# Mutating a minibinder against a fungal alpha-galactosidase

A phenylalanine on a beta strand, flanked by a valine and a histidine, lay at the centre of this site on a fungal alpha-galactosidase. The binder set against it was an 87-residue miniprotein.

Target sequence: MCYFSAGSYEDWRPDKASFLPSDKGSPLEGWPGEFWLNTSSTNVRSIMATRIQMAKDKACDGIDPDNVDGYDNTNGLSLSPATAADFVKYLSQEAHSRGLSMGLKNAGDIINEVLPFVEWQVNEQCVQYDDCGQLAPFIAQNKPVFHIDFGNEGIF

Starting binder: LIPGSIAVEVTLTDFDGRRHRVIAEAGETDESMRRFIASFVAGKYLTGVVVRPSDVTVTPEDLDDLLERGSVVLTIEGREFHFRRLN

This is the structural model for those sequences.
Amino acid sequence: MCYFSAGSYEDWRPDKASFLPSDKGSPLEGWPGEFWLNTSSTNVRSIMATRIQMAKDKACDGIDPDNVDGYDNTNGLSLSPATAADFVKYLSQEAHSRGLSMGLKNAGDIINEVLPFVEWQVNEQCVQYDDCGQLAPFIAQNKPVFHIDFGNEGIF
Amino acid sequence: LIPGSIAVEVTLTDFDGRRHRVIAEAGETDESMRRFIASFVAGKYLTGVVVRPSDVTVTPEDLDDLLERGSVVLTIEGREFHFRRLN
Repeated sequence: MCYFSAGSYEDWRPDKASFLPSDKGSPLEGWPGEFWLNTSSTNVRSIMATRIQMAKDKACDGIDPDNVDGYDNTNGLSLSPATAADFVKYLSQEAHSRGLSMGLKNAGDIINEVLPFVEWQVNEQCVQYDDCGQLAPFIAQNKPVFHIDFGNEGIF
Repeated sequence: LIPGSIAVEVTLTDFDGRRHRVIAEAGETDESMRRFIASFVAGKYLTGVVVRPSDVTVTPEDLDDLLERGSVVLTIEGREFHFRRLN
């Protein structure tokens, strides 16, 4: 599985110059050098398809696209659960067409809509916030949930 | 934890010699457990060695060891993956 940020711009990445000023929204709070992305932008989606192709070229089995839950944050864009679900479906189509599986990272509000398109859940803090119950649809569909604990490496 | 799930601790030593511990949850069905094991083994802990989920064989005895006896060790590409049921 290969990690990349799908929903945010990171000003240290090799492909940073490919993003347009209009693709970027507000800064991510607490994450210097990161900005929310307009996930409906054709340019943003083209860049993410290139990152997915790189994952295939590195022989990854799947992708872990981060930051798809920008709708819960001050983002300076028009991000919503609906745009997030559409973006996750796009990423899923691009991954599956290359023989890659895909996980859903956090994004509890869109689980029911995107569940058919993703193969597992990666969750960063549901125990801390006592909301792991919302992940039950994954178990019901024979899809695993992997936990990341910021205090210890729950490495996936 | 998710009510009704099987909680599993996985430990392994990566090819750099570092030990890793991951907590995961899966359904108790054979399909759920096979998907969980295959996805984890094919994950980034084997970076530098290509192991696909379809290349991972989990026998009925392996599942019985984990679900009924509480643990199983799988050796894949010379690496031991230690699975321990927590609930």

In the starting model, that residue, target Phe146, touched Ala24 on the binder's second strand and Phe36 and Phe40 on its first helix. Binder Ile23 and Glu25 paired backbone to backbone with target His147 and Val145, as neighbouring strands do in a sheet.

All structures and all gains or losses in binding described here were computed, and none was checked by experiment. Each design was made from, and compared with, the best one so far, called the reference.

## Ile2 to Val

Changing binder Ile2 to Val was predicted to be very harmful. This loop isoleucine had rested against target Cys132, Leu135, Ala136, Ile139 and Val145. Valine is a carbon shorter and may have covered that nonpolar patch less well in this setting, but the mutant could not be placed reliably, so the cause stayed uncertain. The starting design remained the reference.

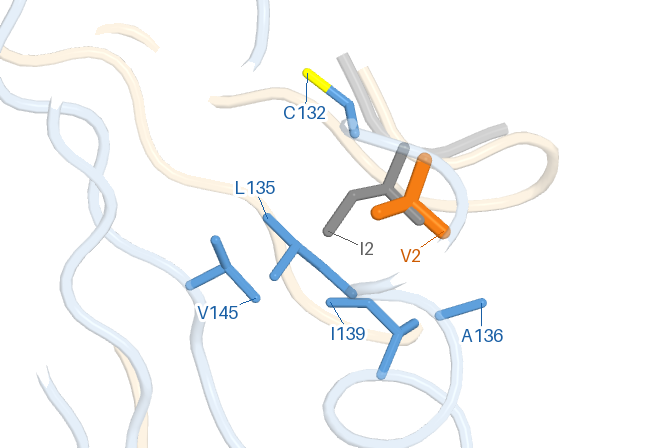
Binder Ile2 to Val near target Leu135, Ile139 and Val145, with the old side chain gray, the new one orange and target residues blue. Only one of the repeated predictions is pictured each time, with dashes for its possible hydrogen bonds; the description keeps to bonds found in a majority of the models.

## Thr29 to Leu and Lys44 to Arg

With Thr29 to Leu and Lys44 to Arg, the modelled interaction got much stronger. Loop residue 29 gave up its hydrogen bond to target Asn142, while helix residue 44 moved from target Phe156 to Ile148, despite the nearby positive charge of target Lys105.

The binder also shifted: its Val22 met target Phe146, its Ile23 leaned on target His147, and its Gly27 backbone bonded to Asn142 as Glu31 let go. Closer seating of the strand may explain the gain, though neither mutation was tested alone. Both were carried forward.

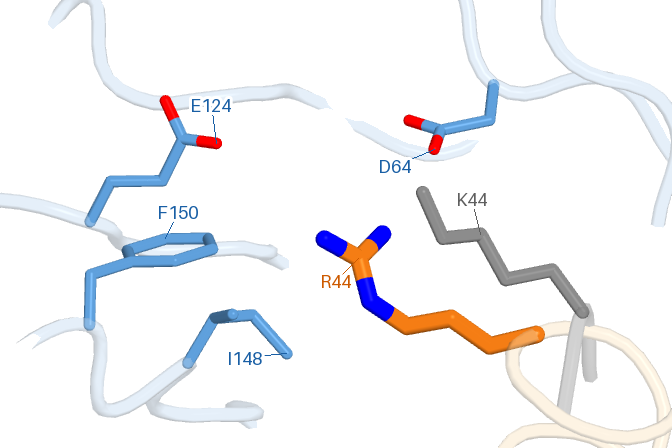
Lys44 to Arg near target Asp64, Glu124 and Ile148, with the old binder overlaid on the new pose.

## Arg21 to Tyr, Glu25 to Lys and Phe36 to Ala

The design combining Arg21 to Tyr, Glu25 to Lys and Phe36 to Ala ranked far lower and was dropped. The binder strand lost Arg21's salt bridge to target Asp149 and Glu25's hydrogen bonds to target Val145 and His147. On the helix, Phe36 had covered target Met1, Trp120, Pro144 and Phe146, whereas alanine only grazed Phe146. The binder adopted a different pose, perhaps because strand and helix were disturbed together.

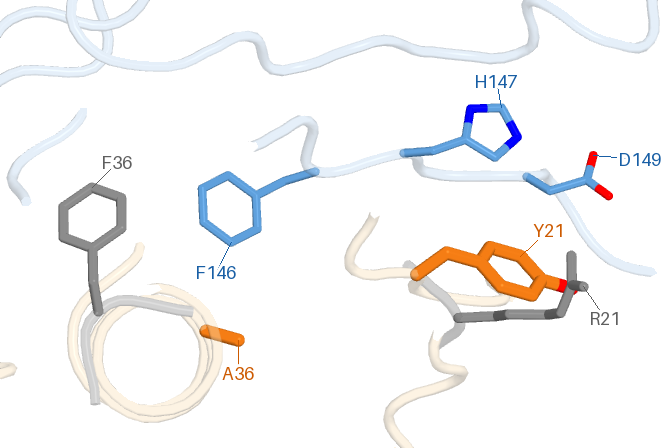
Arg21 to Tyr and Phe36 to Ala near target Phe146, His147 and Asp149, with the old binder overlaid on the new pose.

## Arg21 to Lys, Ile23 to Thr and Met33 to Arg

Arg21 to Lys, Ile23 to Thr and Met33 to Arg made a poorer predicted binder, leaving the reference unchanged. Lysine preserved the charge but not the salt bridge to target Asp149, while threonine still paired with target His147. Binder Met33 had lain against target Asn142 and Pro144, and arginine instead bonded to the Asn142 backbone. Either the lost ion pair or the reduced nonpolar contact could have been responsible.

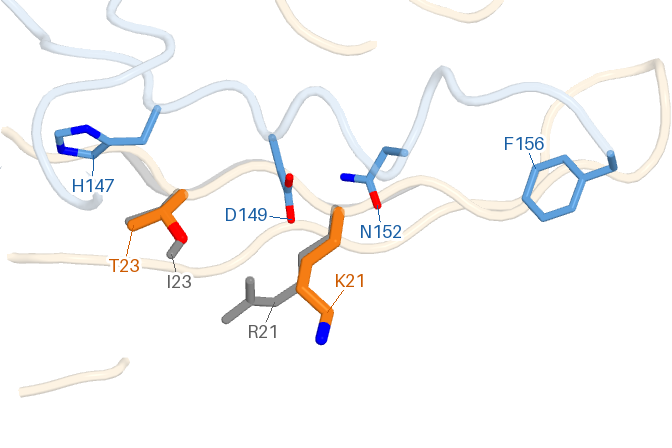
Ile23 to Thr and Arg21 to Lys beside target His147, Asp149 and Phe156.

## Phe40 to Leu

On its own, Phe40 to Leu weakened the modelled interaction and was not kept. From the binder helix, the ring had reached target Trp120, Val122 and Phe146. Leucine exchanged Val122 for target Met1, and neighbouring binder Phe36 lost its hold on target Met1 and Phe146. The larger, flat ring probably both filled this hydrophobic surface and supported its neighbour.

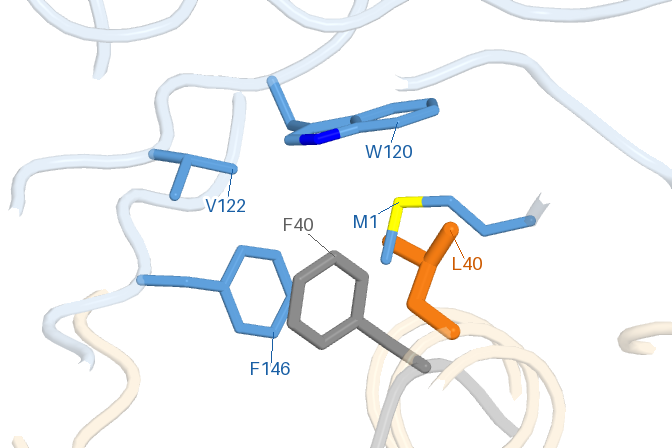
Phe40 to Leu among target Met1, Trp120, Val122 and Phe146.

## Leu1 to Met, Ala26 to Val and Ser71 to Glu

Together, Leu1 to Met, Ala26 to Val and Ser71 to Glu were predicted to be helpful, and all entered the reference. On the second strand, alanine had only brushed target Ile139 and Asn142, but valine settled against target Pro144. Valine favours strands and offers more nonpolar surface to a proline ring. Binder residues 1 and 71 had no lasting target contact before or after, making Val26 the likeliest contributor, though an unproven one.

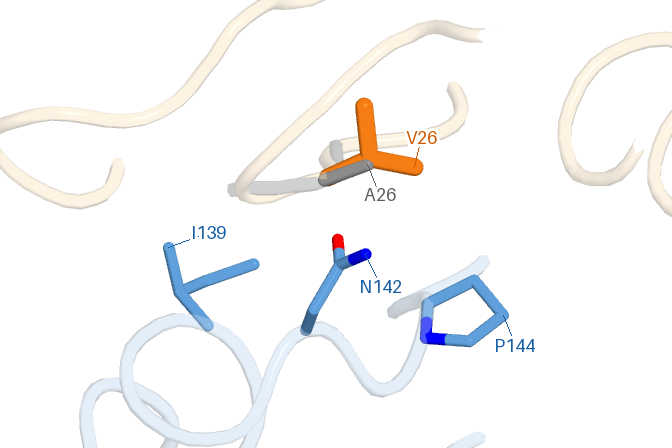
Ala26 to Val beside target Ile139, Asn142 and Pro144.

## Thr13 to Val

Thr13 to Val was predicted to be harmless but brought no gain, so threonine stayed. Neither side chain engaged the target from this position on the binder's first strand.

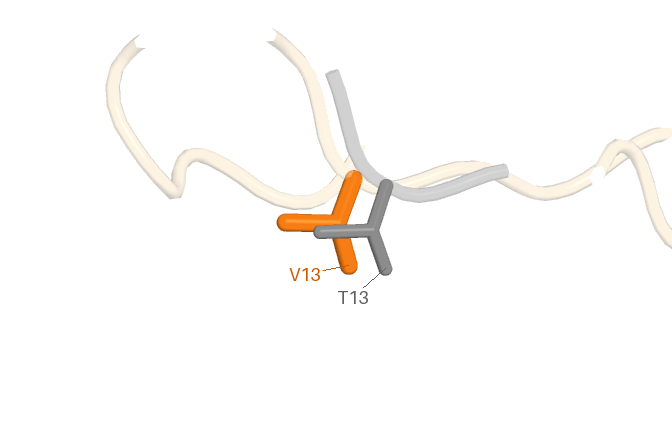
Thr13 to Val, with no target residue near enough to be drawn.

## Arg21 to Tyr, Ile23 to Leu and Arg44 to Trp

The ranking hardly moved with Arg21 to Tyr, Ile23 to Leu and Arg44 to Trp, and the reference stood. Binder Arg44 by now formed salt bridges with target Asp64 and Glu124. Tryptophan replaced these with packing against target Asp64, Val122, Ile148 and Phe150, possibly an even trade. Binder Leu23 kept the backbone pairing but lost Phe150, and Tyr21 found no stable partner.

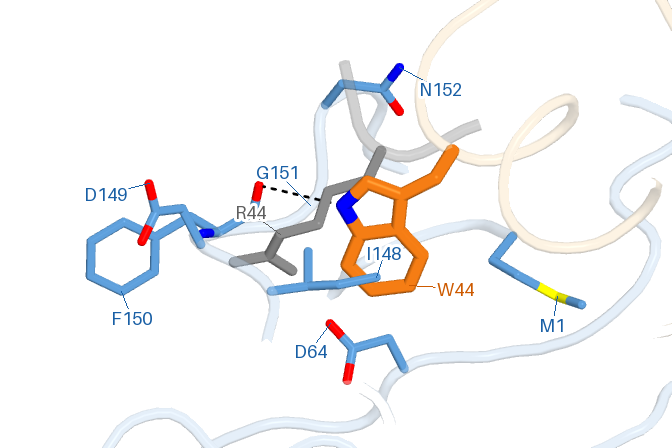
Arg44 to Trp near target Asp64, Ile148 and Phe150.

## Arg21 to Phe

Arg21 to Phe left the modelled interaction about as strong as before and was not adopted. In this reference the arginine merely skimmed target His147 and Phe150, and phenylalanine only skimmed His147, so there was apparently little to lose. Binder Arg44 picked up a salt bridge to target Asp149 without evident net benefit.

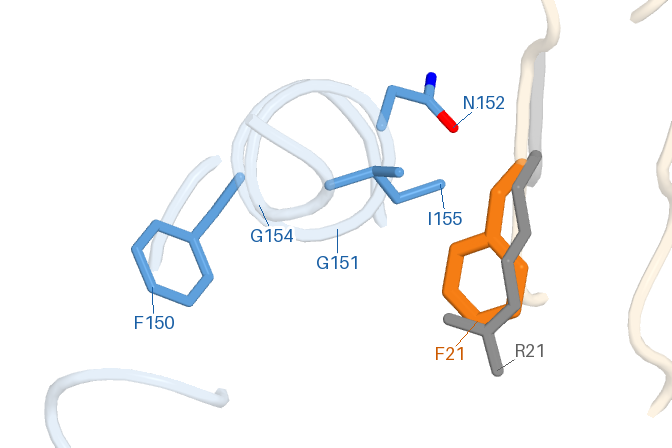
Arg21 to Phe near target Phe150, Asn152 and Ile155.

## Glu25 to Gln and Phe36 to Asn

The pair Glu25 to Gln and Phe36 to Asn ranked about level with the reference and did not replace it. Glutamine preserved the hydrogen bonds to target Val145 and His147, suggesting that position 25 did not need a charge. Asparagine gave up the ring's hydrophobic contacts, while binder Phe40 gained one with target Met1. That may have compensated, but the contacts did not fully explain the tolerance.

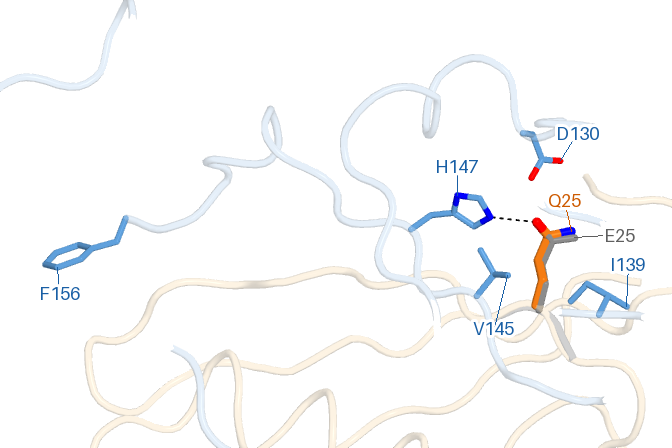
Glu25 to Gln beside target Ile139, Val145 and His147.

## Ile37 to Tyr and Tyr45 to Val

A much poorer predicted binder came from Ile37 to Tyr and Tyr45 to Val, and both helix mutations were discarded. Tyr37 still touched target Phe146, and position 45 lost only a glancing contact with target Ile148. A bulky tyrosine might have fitted less well than isoleucine, but these small contact changes did not account for so large a drop.

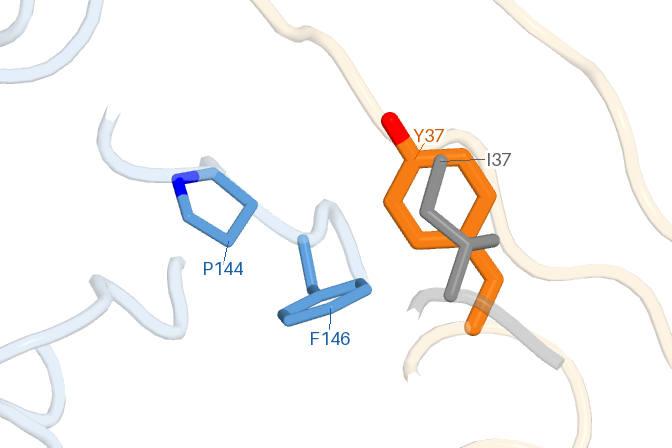
Ile37 to Tyr beside target Pro144 and Phe146.

## Met1 to Ile and Phe36 to Trp

Mutating binder Met1 to Ile and Phe36 to Trp was predicted to be very harmful, so neither was retained. Binder residue 1 had no stable target contact either way. Tryptophan lay against target Ser101 and Trp120, leaving target Met1, Pro144 and Phe146, and binder Phe40 lost Trp120. Since asparagine had been tolerated at position 36, crowding seemed a likelier cause than the loss of phenylalanine itself.

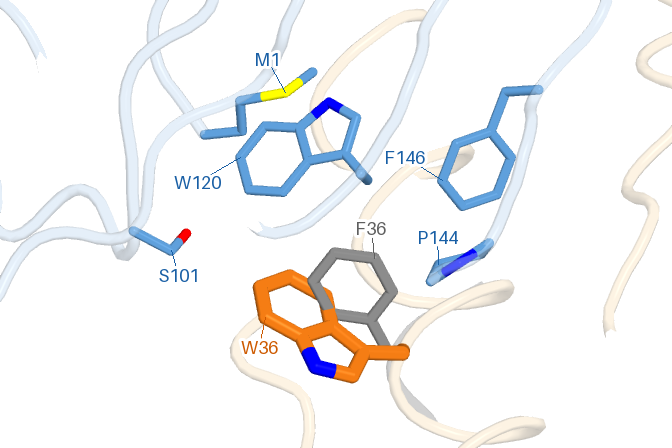
Phe36 to Trp among target Ser101, Trp120, Pro144 and Phe146.

## Ile37 to Ser and Pro53 to Thr

With Ile37 to Ser and Pro53 to Thr, the design ranked far lower and was set aside. The isoleucine had touched target Phe146, and the loop proline target Asp61. Small, polar serine is a poor substitute against an aromatic ring, but without a dependable model of the complex, neither mutation could be singled out.

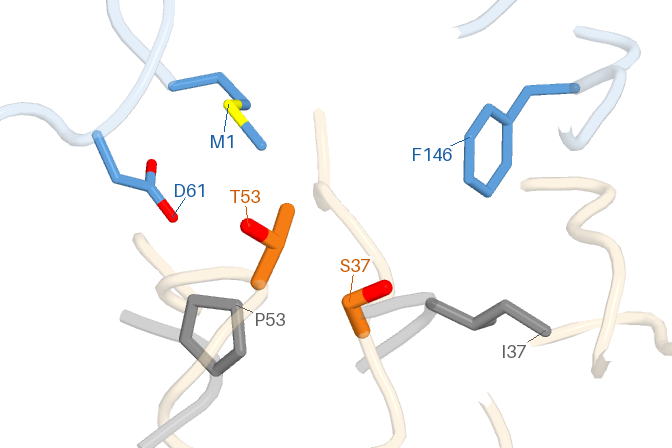
Pro53 to Thr and Ile37 to Ser near target Asp61 and Phe146, with the variant overlaid on the earlier pose.

## Pro53 to Lys

Pro53 to Lys strengthened the modelled interaction and gave a new reference. Where proline had simply rested on target Asp61, lysine made a backbone hydrogen bond to it, and binder Arg52 gained contact with target Ala59. Proline has no amide hydrogen and restricts loop shape, so the benefit plausibly came from the backbone more than from the added charge.

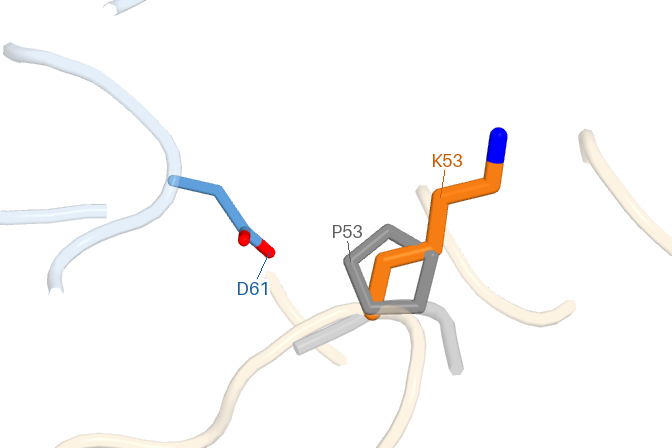
Pro53 to Lys beside target Asp61.

## Ile23 to Lys and Ala24 to Phe

The strand mutations Ile23 to Lys and Ala24 to Phe were predicted to be harmful and went no further. Lysine stayed paired with target His147 but lost isoleucine's contacts with target Phe150 and Phe156. Phenylalanine touched target Phe146 as alanine had, while binder Val22 lost that ring and binder Ile2 lost target Val145. Extra bulk at position 24 may have pushed these residues away.

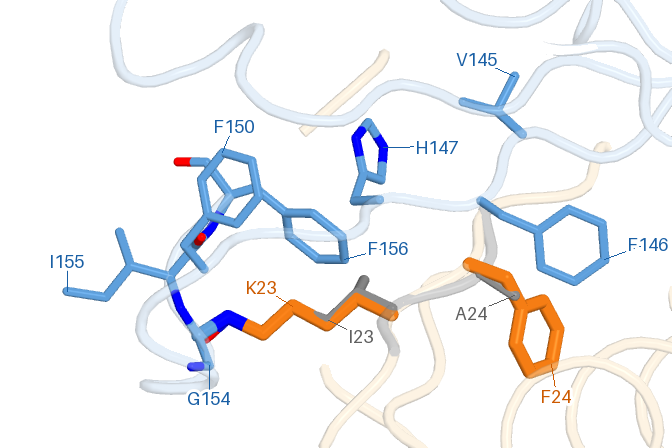
Ile23 to Lys and Ala24 to Phe near target Phe146, His147, Phe150 and Phe156.

## Val22 to Ala, Glu25 to Ile and Glu28 to Tyr

The modelled interaction got weaker with Val22 to Ala, Glu25 to Ile and Glu28 to Tyr, and the reference held. Valine had fitted against target Phe146 and Ile148, whereas alanine scarcely reached the target. Ile25 kept the backbone pairing and met target Ile139, but could not hydrogen bond to target His147. Tyr28 retained the loop's contacts with target Asn142, which pointed tentatively to the two strand mutations.

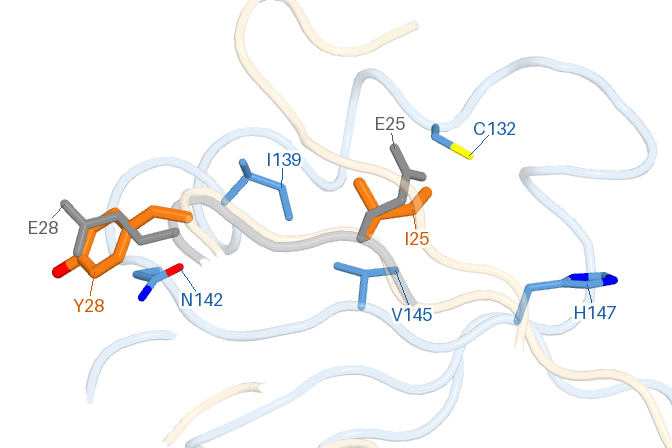
Glu25 to Ile and Glu28 to Tyr near target Ile139, Asn142 and His147.

## Ile2 to Val and Arg34 to Leu

Ile2 to Val with Arg34 to Leu produced a better predicted binder, which became the reference. Valine kept target Leu135, Ala136 and Ile139 but lost Cys132 and Val145, and helix residue 34 made no lasting target contact in either form. The contacts did not explain the gain. The same valine had ranked far lower in the starting design, so its effect may have depended on Leu34 or on the mutations acquired in between.

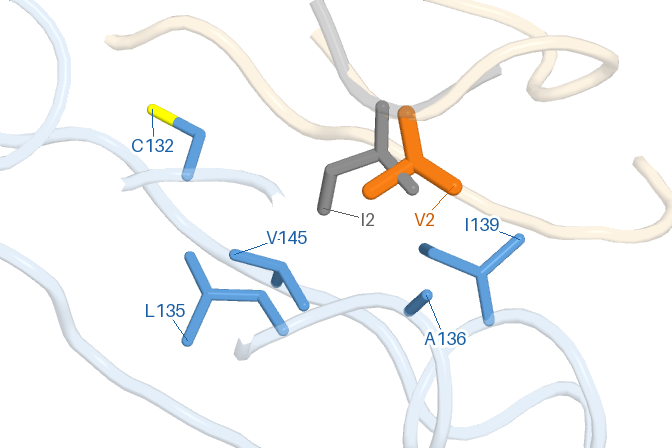
Ile2 to Val beside target Cys132, Leu135, Ala136, Ile139 and Val145.

## Met1 to Tyr, Glu25 to Pro and Arg52 to Gly

Changing binder Met1 to Tyr, Glu25 to Pro and Arg52 to Gly made the modelled interaction much weaker, and the design was rejected. Proline retained a backbone bond to target Val145 but lost the hydrogen bond to target His147, and it generally suits strands poorly. Glycine gave up nearly all of arginine's contact with target Ala59 and Asp61, while position 1 lost only faint contacts. Either of the first two losses could have mattered.

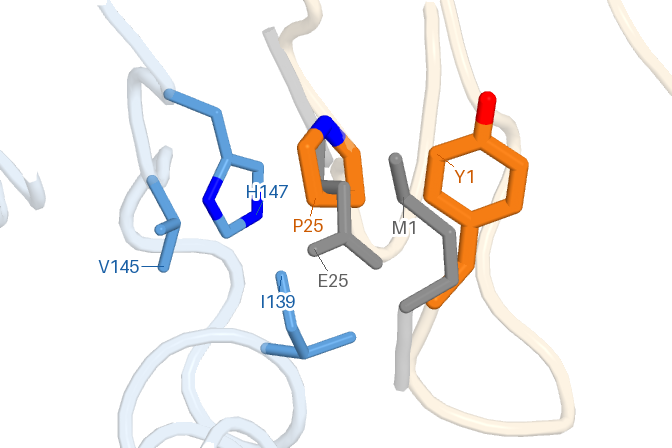
Glu25 to Pro and Met1 to Tyr near target Ile139, Val145 and His147.

## The final design and what the target wants

The best design overall was the reference formed by Ile2 to Val and Arg34 to Leu. It also carried Leu1 to Met, Ala26 to Val, Thr29 to Leu, Lys44 to Arg, Pro53 to Lys and Ser71 to Glu. It ranked far above the start, and its interface was predicted with confidence.

Final binder: MVPGSIAVEVTLTDFDGRRHRVIAEVGELDESMLRFIASFVAGRYLTGVVVRKSDVTVTPEDLDDLLERGEVVLTIEGREFHFRRLN

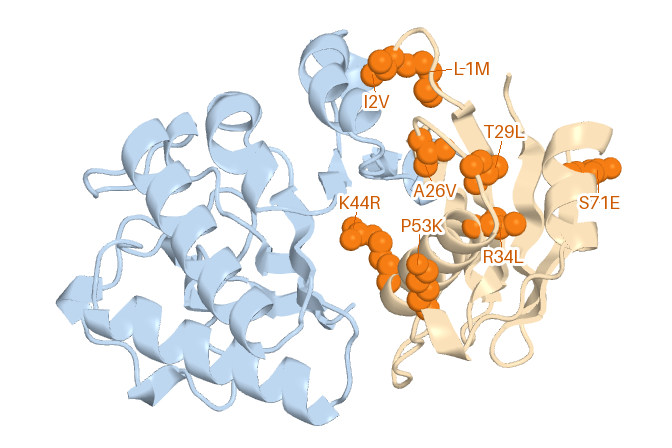
The final complex, with the target pale blue, the binder pale orange and side chains that differ from the start as orange spheres.

The predictions favoured a binder strand paired with target Val145 and His147, together with hydrophobic cover around target Phe146. On the strand, that meant valines at 22 and 26, a nonpolar residue at 23, a small one at 24, and glutamate or glutamine at 25 to bond with His147. On the helix, Phe40 had the clearest support, with Ile37 favoured less directly. Position 44 accepted either arginine's salt bridges or tryptophan's packing. Near target Asp61, the preferred binder loop had Arg52 and a backbone able to hydrogen bond at 53.

The predictions argued against leucine at 40 and, from combined mutations only, against tryptophan at 36, serine or tyrosine at 37, bulk at 24, and side chains at 25 that gave up the bond to His147. Position 2 sat against a nonpolar patch, but valine there appeared in both a poorer and a better predicted binder, so it had to be judged with the rest of the sequence.